Student: The target is an HPr family phosphocarrier from Enterocloster asparagiformis: MDLGDMREFKYTIRDKRGFHAQPAGFFVREAGTFPCAVRVVRDGKTADGKKIFAVLGLGVRCGQEIVLETEGDQEEEAMISLSRFLRENL

The starting nanobody, numbered sequentially: QVQLVESGGGSVQAGGSLRLSCAASGSTDSIELFGWFRQAPGKEREGVAALLIGSRDPYYADSVKGRFTVSLDNAKNTVYLQMNSLKPEDTALYYCAAQSLLIGPDSMPFGLFYWGQGTQVTVSA

Folding the sequences together gives this model.
Amino acid sequence: MDLGDMREFKYTIRDKRGFHAQPAGFFVREAGTFPCAVRVVRDGKTADGKKIFAVLGLGVRCGQEIVLETEGDQEEEAMISLSRFLRENL
Amino acid sequence: QVQLVESGGGSVQAGGSLRLSCAASGSTDSIELFGWFRQAPGKEREGVAALLIGSRDPYYADSVKGRFTVSLDNAKNTVYLQMNSLKPEDTALYYCAAQSLLIGPDSMPFGLFYWGQGTQVTVSA
């Protein structure tokens, strides 16, 4: 597997409510605009970052670290967009 | 402090339609998301449709897109799930769920959902 086509970004959630429904909704919509795979990982559990139920099901709390992964076509553009979203909103 | 009561379940032949209702009461002004989930025997509960308050476009599981429509009547605090072109695979106990903004820093990690009791949908071939 060519891992050079994958980006990852570690981020600690700062919002007191964790990765709750409103920011999760905006996140999955934005992720869905990119053709690449988008994954959110917490403690080894992986969620499809384009599926709101998967992201909410991770149960990410304030202070927990997630890993954002993007892989495939436009993976760099997706990472720039989604990592900015995390930093600005969560 | 939010109560959800589902209704509208029943038995129908494949290709038929049903409309589920979910009446919300209590501290409903802070609800951030309404959702429909379902659980078939021996399966895990899965998300079916969700409505993020303030958003124009609902969320749907791929298995139901084009067949199911979620909507909200704000005046009645009632969420609906219109289910068309039903298949035997849609047979399940359907739950209404809600997530509230009033879950502050002391809330559970992945957000607290309020759940209804469920309403059974059975689709025969």
């Amino acid at each position: 597997m060519d891992l050079g086509d994958m980006r990852e970004f570690k981020y600690t959630i700062r919002d007191k409510r964790g990765f709750h429904a409103q920011p999760a909704g905006f996140f999955v919509r934005e992720a869905g605009t990119f053709p690449c795979a988008v994954r959110v990982v917490r403690d080894g559990k992986t969620a499809d970052g384009k599926k709101i139920f998967a992201v909410l099901g991770l149960g990410v709390r304030c202070g927990q670290e997630i890993v954002l992964e993007t892989e495939g076509d436009q993976e760099e553009e997706a990472m720039i967009s989604l990592s900015r979203f995390l930093r600005e909103n969560l | 402090q939010v109560q959800l009561v589902e209704s509208g379940g029943g038995s129908v032949q494949a290709g038929g339609s049903l409309r589920l209702s979910c009446a919300a009461s209590g501290s409903t002004d802070s609800i951030e998301l309404f959702g429909w989930f379902r659980q078939a025997p021996g399966k895990e509960r899965e998300g079916v449709a969700a409505l993020l308050i303030g958003s124009r476009d609902p969320y749907y599981a791929d298995s139901v897109k084009g067949r199911f429509t979620v909507s909200l009547d704000n005046a009645k605090n009632t969420v609906y799930l219109q289910m068309n072109s039903l298949k035997p695979e849609d047979t399940a106990l359907y739950y209404c769920a809600a997530q509230s903004l009033l879950i502050g820093p002391d809330s559970m990690p992945f957000g607290l959902f309020y759940w209804g009791q469920g309403t059974q949908v059975t689709v025969s071939a």

Tutor: All structures and binding effects here are computed, not measured.

Student: Round one makes P58T, Q99A, P109I and F110V in the binder. Pro58's backbone hydrogen-bonds to target Arg29, Gln99 to target Ala21's backbone, and Phe110 rests on target Leu56.

Tutor: Predicted binding is reduced. Thr58 keeps its bond and Ile109 reaches target Arg17, but the smaller Ala99 and Val110 lose their predecessors' contacts, probably leaving gaps.

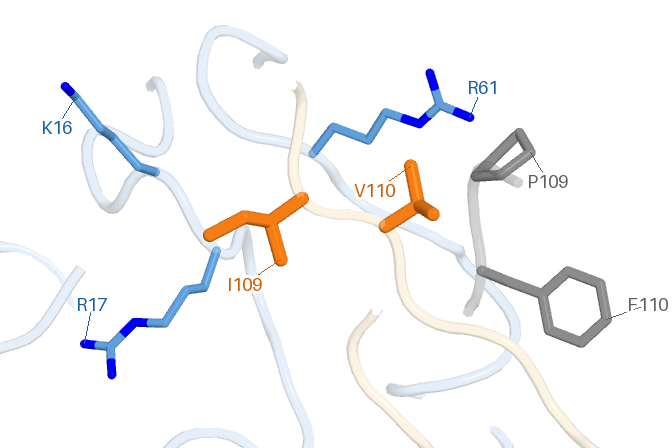
F110V and P109I near target Lys16, Arg17 and Arg61, old binder overlaid on the new pose, with old side chains gray, new ones orange and target residues blue. Here and below, any dashes link polar atoms that lie close in one sampled model; a bond that most other predictions lack is treated as absent in the text.

Student: From the start again, what about G54S, R56G and P58T in CDR2, with F113W in CDR3? Gly54 and Arg56 have no steady partners; Phe113 grazes target Leu56.

Tutor: Predicted affinity increases, making this the baseline. Trp113 packs against Leu56, while Ser54 and Ser55 meet target Gln22 and Phe26. The larger ring may cover hydrophobic surface better, though its effect isn't isolated.

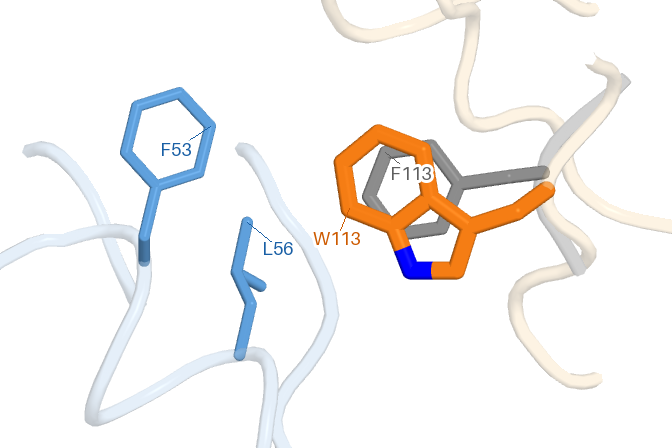
F113W beside target Phe53 and Leu56.

Student: Next are L33T, F34M, S54G and Q99N. Leu33 and Gln99 contact target Ala21, and Ser54 touches target Gln22.

Tutor: Predicted binding is sharply reduced, with no reliable placement. Shorter side chains at 33 and 99 might fall short of Ala21.

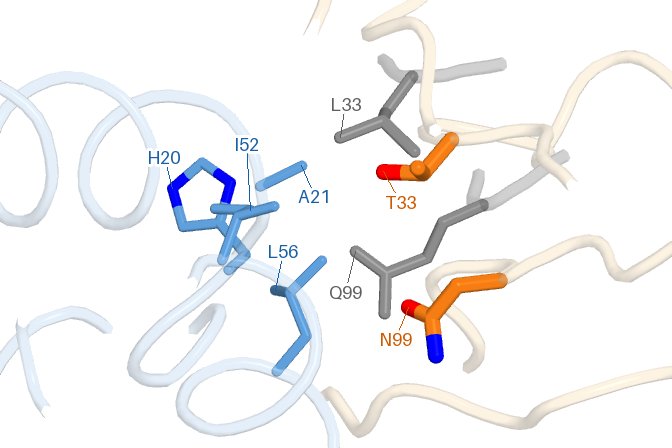
L33T and Q99N near target His20, Ala21, Ile52 and Leu56.

Student: And E32N, S55N, Y59R and L101I? Glu32 hydrogen-bonds to target His20 and Ala21. Tyr59 lies across target Gly25, Val28, Arg29 and Ile52, bonding to Gly25's backbone.

Tutor: Predicted affinity decreases greatly, and the pose is uncertain. Two hydrogen-bonding side chains change together, and arginine would bring positive charge near target Arg29.

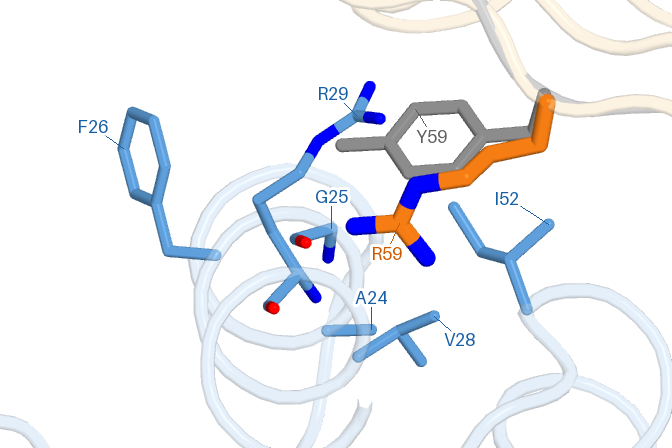
Y59R overlaid on the earlier pose, near target Gly25, Val28, Arg29 and Ile52.

Student: What of D29S, L52I, Q99F and G111P? Leu52 touches target Ala21 and Gln22, Gln99 bonds to Ala21, and the other two lack steady contacts.

Tutor: Predicted binding is improved, and all four enter the baseline. Phe99 packs against target His20, Ala21 and Leu56, and Pro111 against target Gly59 and Arg61. Arg61 also gains a salt bridge from Asp106 and a backbone bond from Pro109. Binder Ile52 retains Gln22, though Ser54 and Ser55 loosen. Plausibly the ring fills space while proline stiffens CDR3.

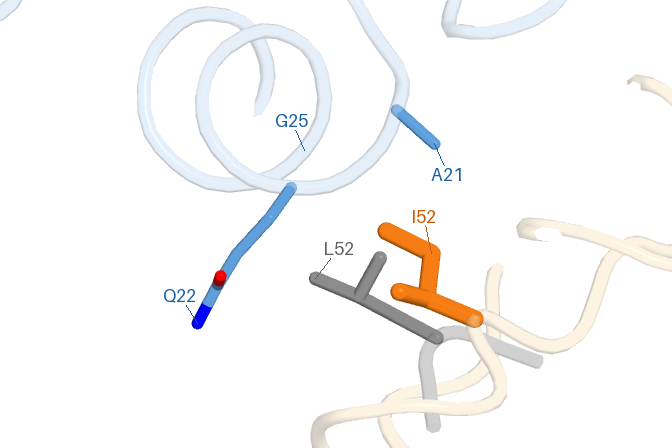
L52I beside target Ala21, Gln22 and Gly25.

Student: Then come G35Y, Y59L, L101Q and D106I. Gly35 skims target Phe53, Leu101 touches target Arg17 and His20, and Tyr59 now also bonds to target Arg29.

Tutor: There is a large decrease in predicted affinity, without a dependable pose. Leucine and isoleucine cannot make the polar links of Tyr59 and Asp106, and Tyr35 may be too bulky.

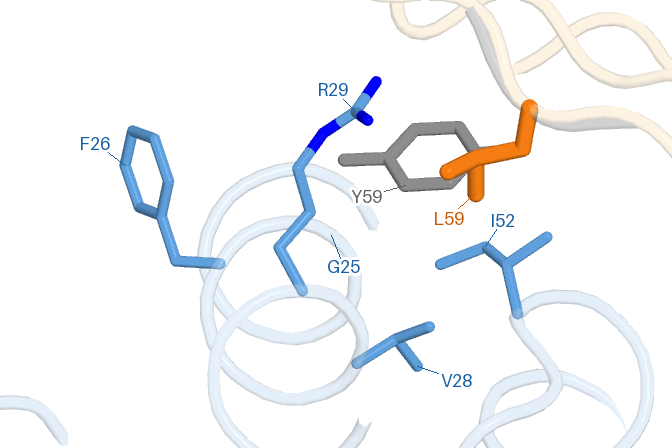
Y59L overlaid on the earlier pose, near target Gly25, Val28 and Arg29.

Student: How about E32H, A50V, I52S and S54L? Glu32 holds target His20, Ala50 meets target Phe53, and binder Ile52 meets target Gln22.

Tutor: Predicted binding is much reduced. No trustworthy complex emerges, so lost Glu32 bonds and crowding at 50 are only possible causes.

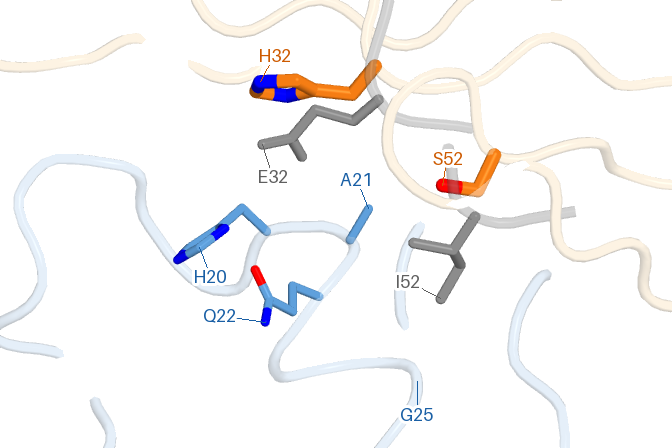
E32H and I52S near target His20, Ala21 and Gln22.

Student: Consider E32Q, L33F, F99Y and M108F. The first three positions all contact target Ala21; Met108 touches target Lys16.

Tutor: Predicted affinity decreases steeply. Phe33 reaches target Ile52, Phe53 and Leu56, but Gln32 loses its hydrogen bonds, Tyr99 leaves target His20, and both bonds to target Arg61 disappear. Extra hydrophobic contact apparently cannot compensate.

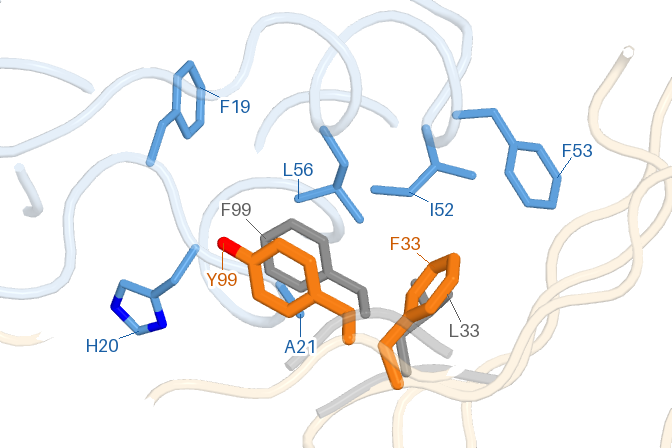
L33F and F99Y near target His20, Ala21, Phe53 and Leu56.

Student: What happens with A50P, Y59T, L101Y and D106F? These positions contact target Phe53, the Gly25 helix, Arg17 and Arg61, respectively.

Tutor: Predicted binding is strongly reduced. Tyr101 adds hydrogen bonds to the backbone of target Arg17 and His20, but Thr59 and Phe106 have no steady partners. Threonine is probably too short to replace the ring.

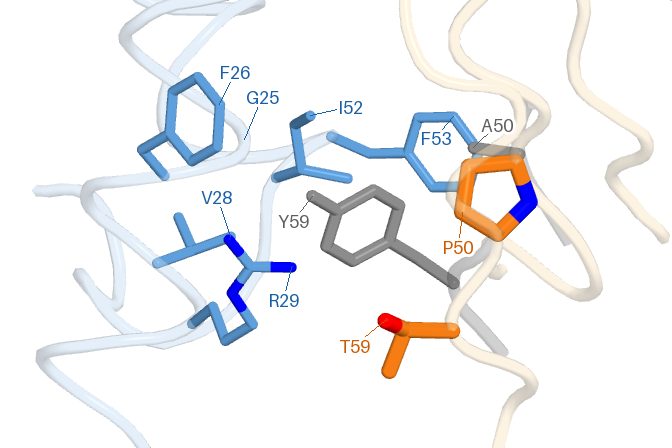
Y59T and A50P near target Gly25, Arg29, Ile52 and Phe53.

Student: And L33M, D57E, Y59D and F110W? Asp57 brushes target Arg29, which Tyr59 also contacts; Leu33 touches target Ala21, and Phe110 target Arg61.

Tutor: Predicted affinity decreases. Glu57 forms a salt bridge with Arg29, yet Asp59 keeps only target Ile52. The bridge may soften the loss of tyrosine's broad contact.

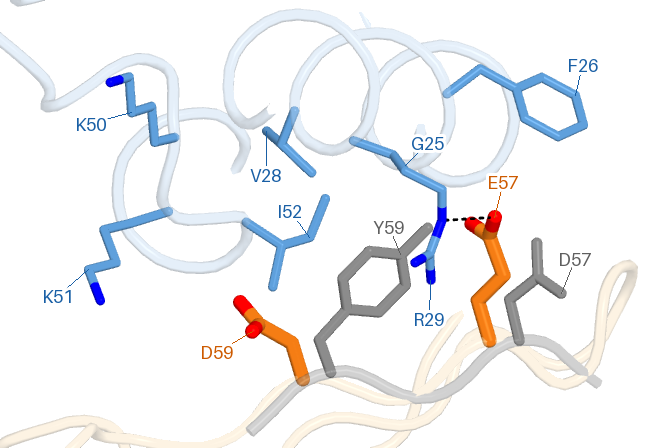
Y59D and D57E near target Gly25, Arg29 and Ile52.

Student: Next, S54P, L101W, D106E and P109S. Leu101 and Pro109 both rest on target Arg17, and Asp106 pairs with target Arg61.

Tutor: Here predicted binding is reduced. Trp101 spreads over more target surface, but Ser109 trades its Arg61 bond for one to target Lys16's backbone. Glu106 loses the salt bridge despite keeping the charge, suggesting geometry matters too.

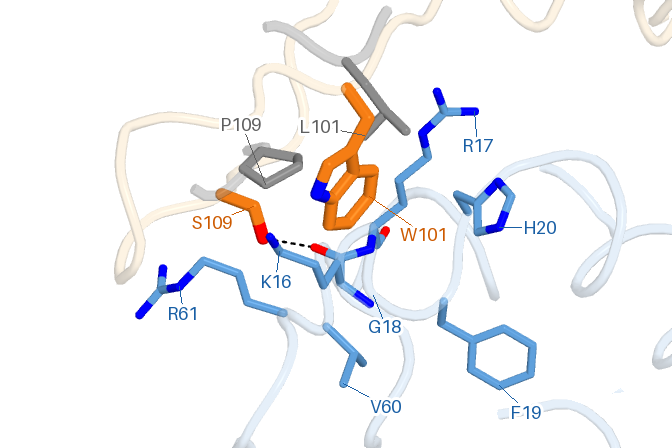
L101W and P109S near target Lys16, Arg17, His20 and Arg61.

Student: What about G35A, Y59R, P109R and W113L? Tyr59 contacts target Arg29, Pro109 target Lys16, Arg17 and Arg61, and Trp113 target Phe53 and Leu56.

Tutor: A large decrease in predicted affinity follows, with no settled pose. Both new arginines would face positive target residues, so repulsion is plausible.

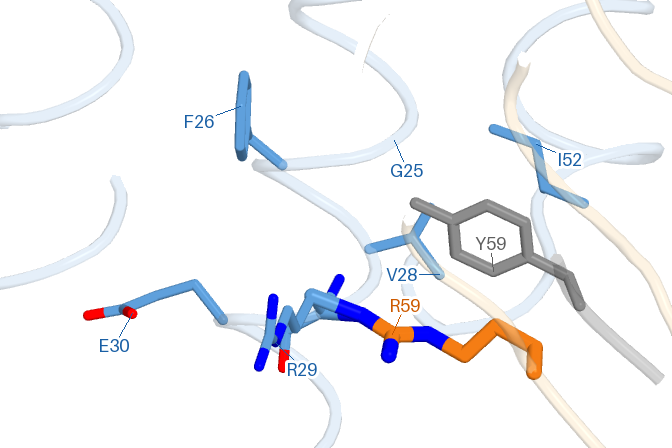
Y59R near target Gly25, Val28 and Arg29.

Student: Then G35W, F99M, D106Q and P111Y? Gly35 borders target Phe53, Phe99 covers target Ala21, and Asp106 and Pro111 engage target Arg61.

Tutor: Predicted binding is heavily reduced, and the binder's position is unclear. Large rings may not fit at 35 or 111, and glutamine cannot form a salt bridge.

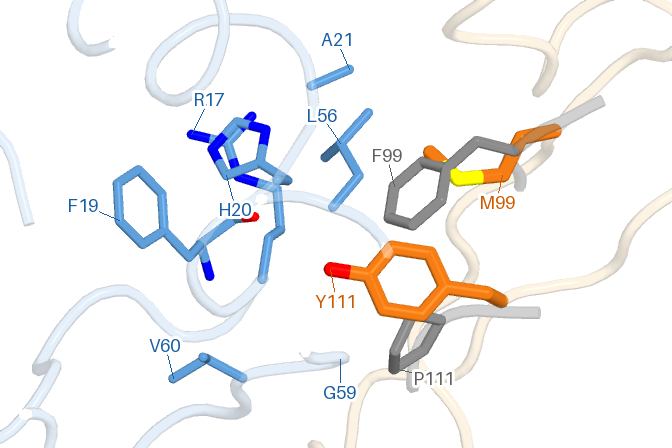
P111Y and F99M near target His20, Ala21, Leu56 and Gly59.

Student: How do F34M, M108R, P109I and W113L fare? Met108 and Pro109 touch target Lys16, and Trp113 covers target Phe53 and Leu56.

Tutor: Predicted affinity decreases. Arg108 sits near the like-charged target Arg61, which loses its bonds to positions 106 and 109. Leu113 only brushes Phe53. Repulsion and thinner packing could both contribute.

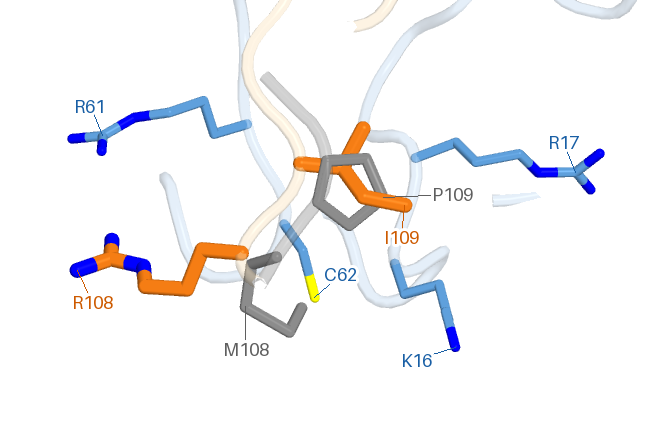
P109I and M108R near target Lys16, Arg17 and Arg61.

Student: And I52P, S55G, G104T and P109I? Binder Ile52 touches target Gln22, Pro109 bonds to target Arg61, and the others lack steady contacts.

Tutor: Predicted binding is greatly reduced. The binder docks differently, with Ile109 at target Arg29 and Pro52 out of contact. Altered loop shapes could be responsible; the contacts don't say.

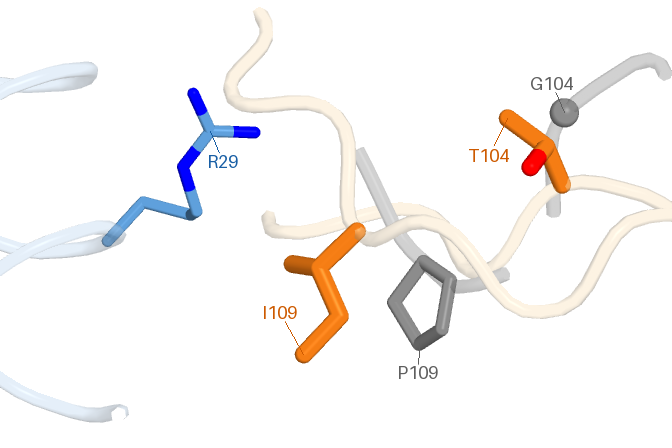
P109I and G104T with target Arg29, old binder overlaid on the new pose.

Student: What about L33E, F99L, M108S and W113M? Leu33 and Phe99 touch target Ala21, Met108 target Lys16, and Trp113 target Phe53 and Leu56.

Tutor: Predicted affinity decreases markedly, and the pose shifts. Glu33, Leu99 and Met113 all meet Phe53, while Ser108 loses contact. Removing two rings and placing charge against hydrophobic surface probably worsens the fit.

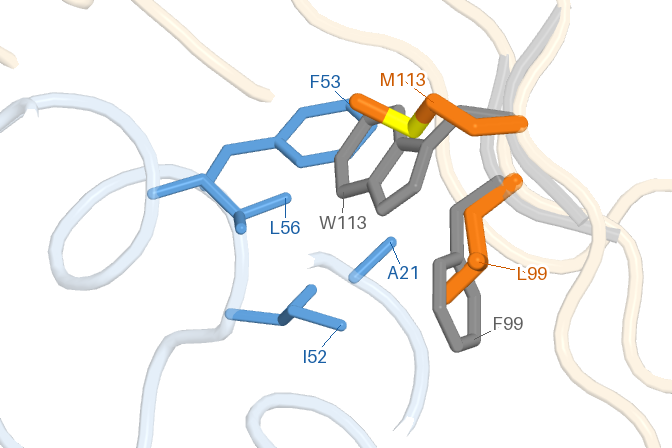
W113M and F99L near target Ala21, Phe53 and Leu56, old binder overlaid on the new pose.

Student: Which design is best overall?

Tutor: Round five's, carrying D29S, L52I, G54S, R56G, P58T, Q99F, G111P and F113W. Its modelled interface is confident, and predicted binding is greatly improved over the start: QVQLVESGGGSVQAGGSLRLSCAASGSTSSIELFGWFRQAPGKEREGVAALIISSGDTYYADSVKGRFTVSLDNAKNTVYLQMNSLKPEDTALYYCAAFSLLIGPDSMPFPLWYWGQGTQVTVSA

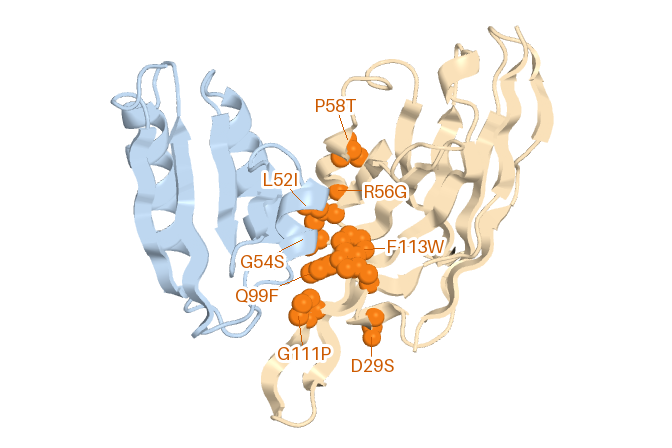
The final complex, target pale blue and binder pale orange, with changed side chains as orange spheres.

Student: What does this target want?

Tutor: Substitutions came in groups, so individual roles are inferred. The predictions favor aromatic Phe99 and Trp113 over the target's Ala21, Phe53 and Leu56, and Tyr59 lying along its Gly25 helix with hydrogen bonds. They favor acidic Glu32 at target His20, and Asp106 with Pro109 and Pro111 around target Arg61. They disfavor enlarging binder Gly35, shrinking those rings, and adding positive charge near the target's arginines.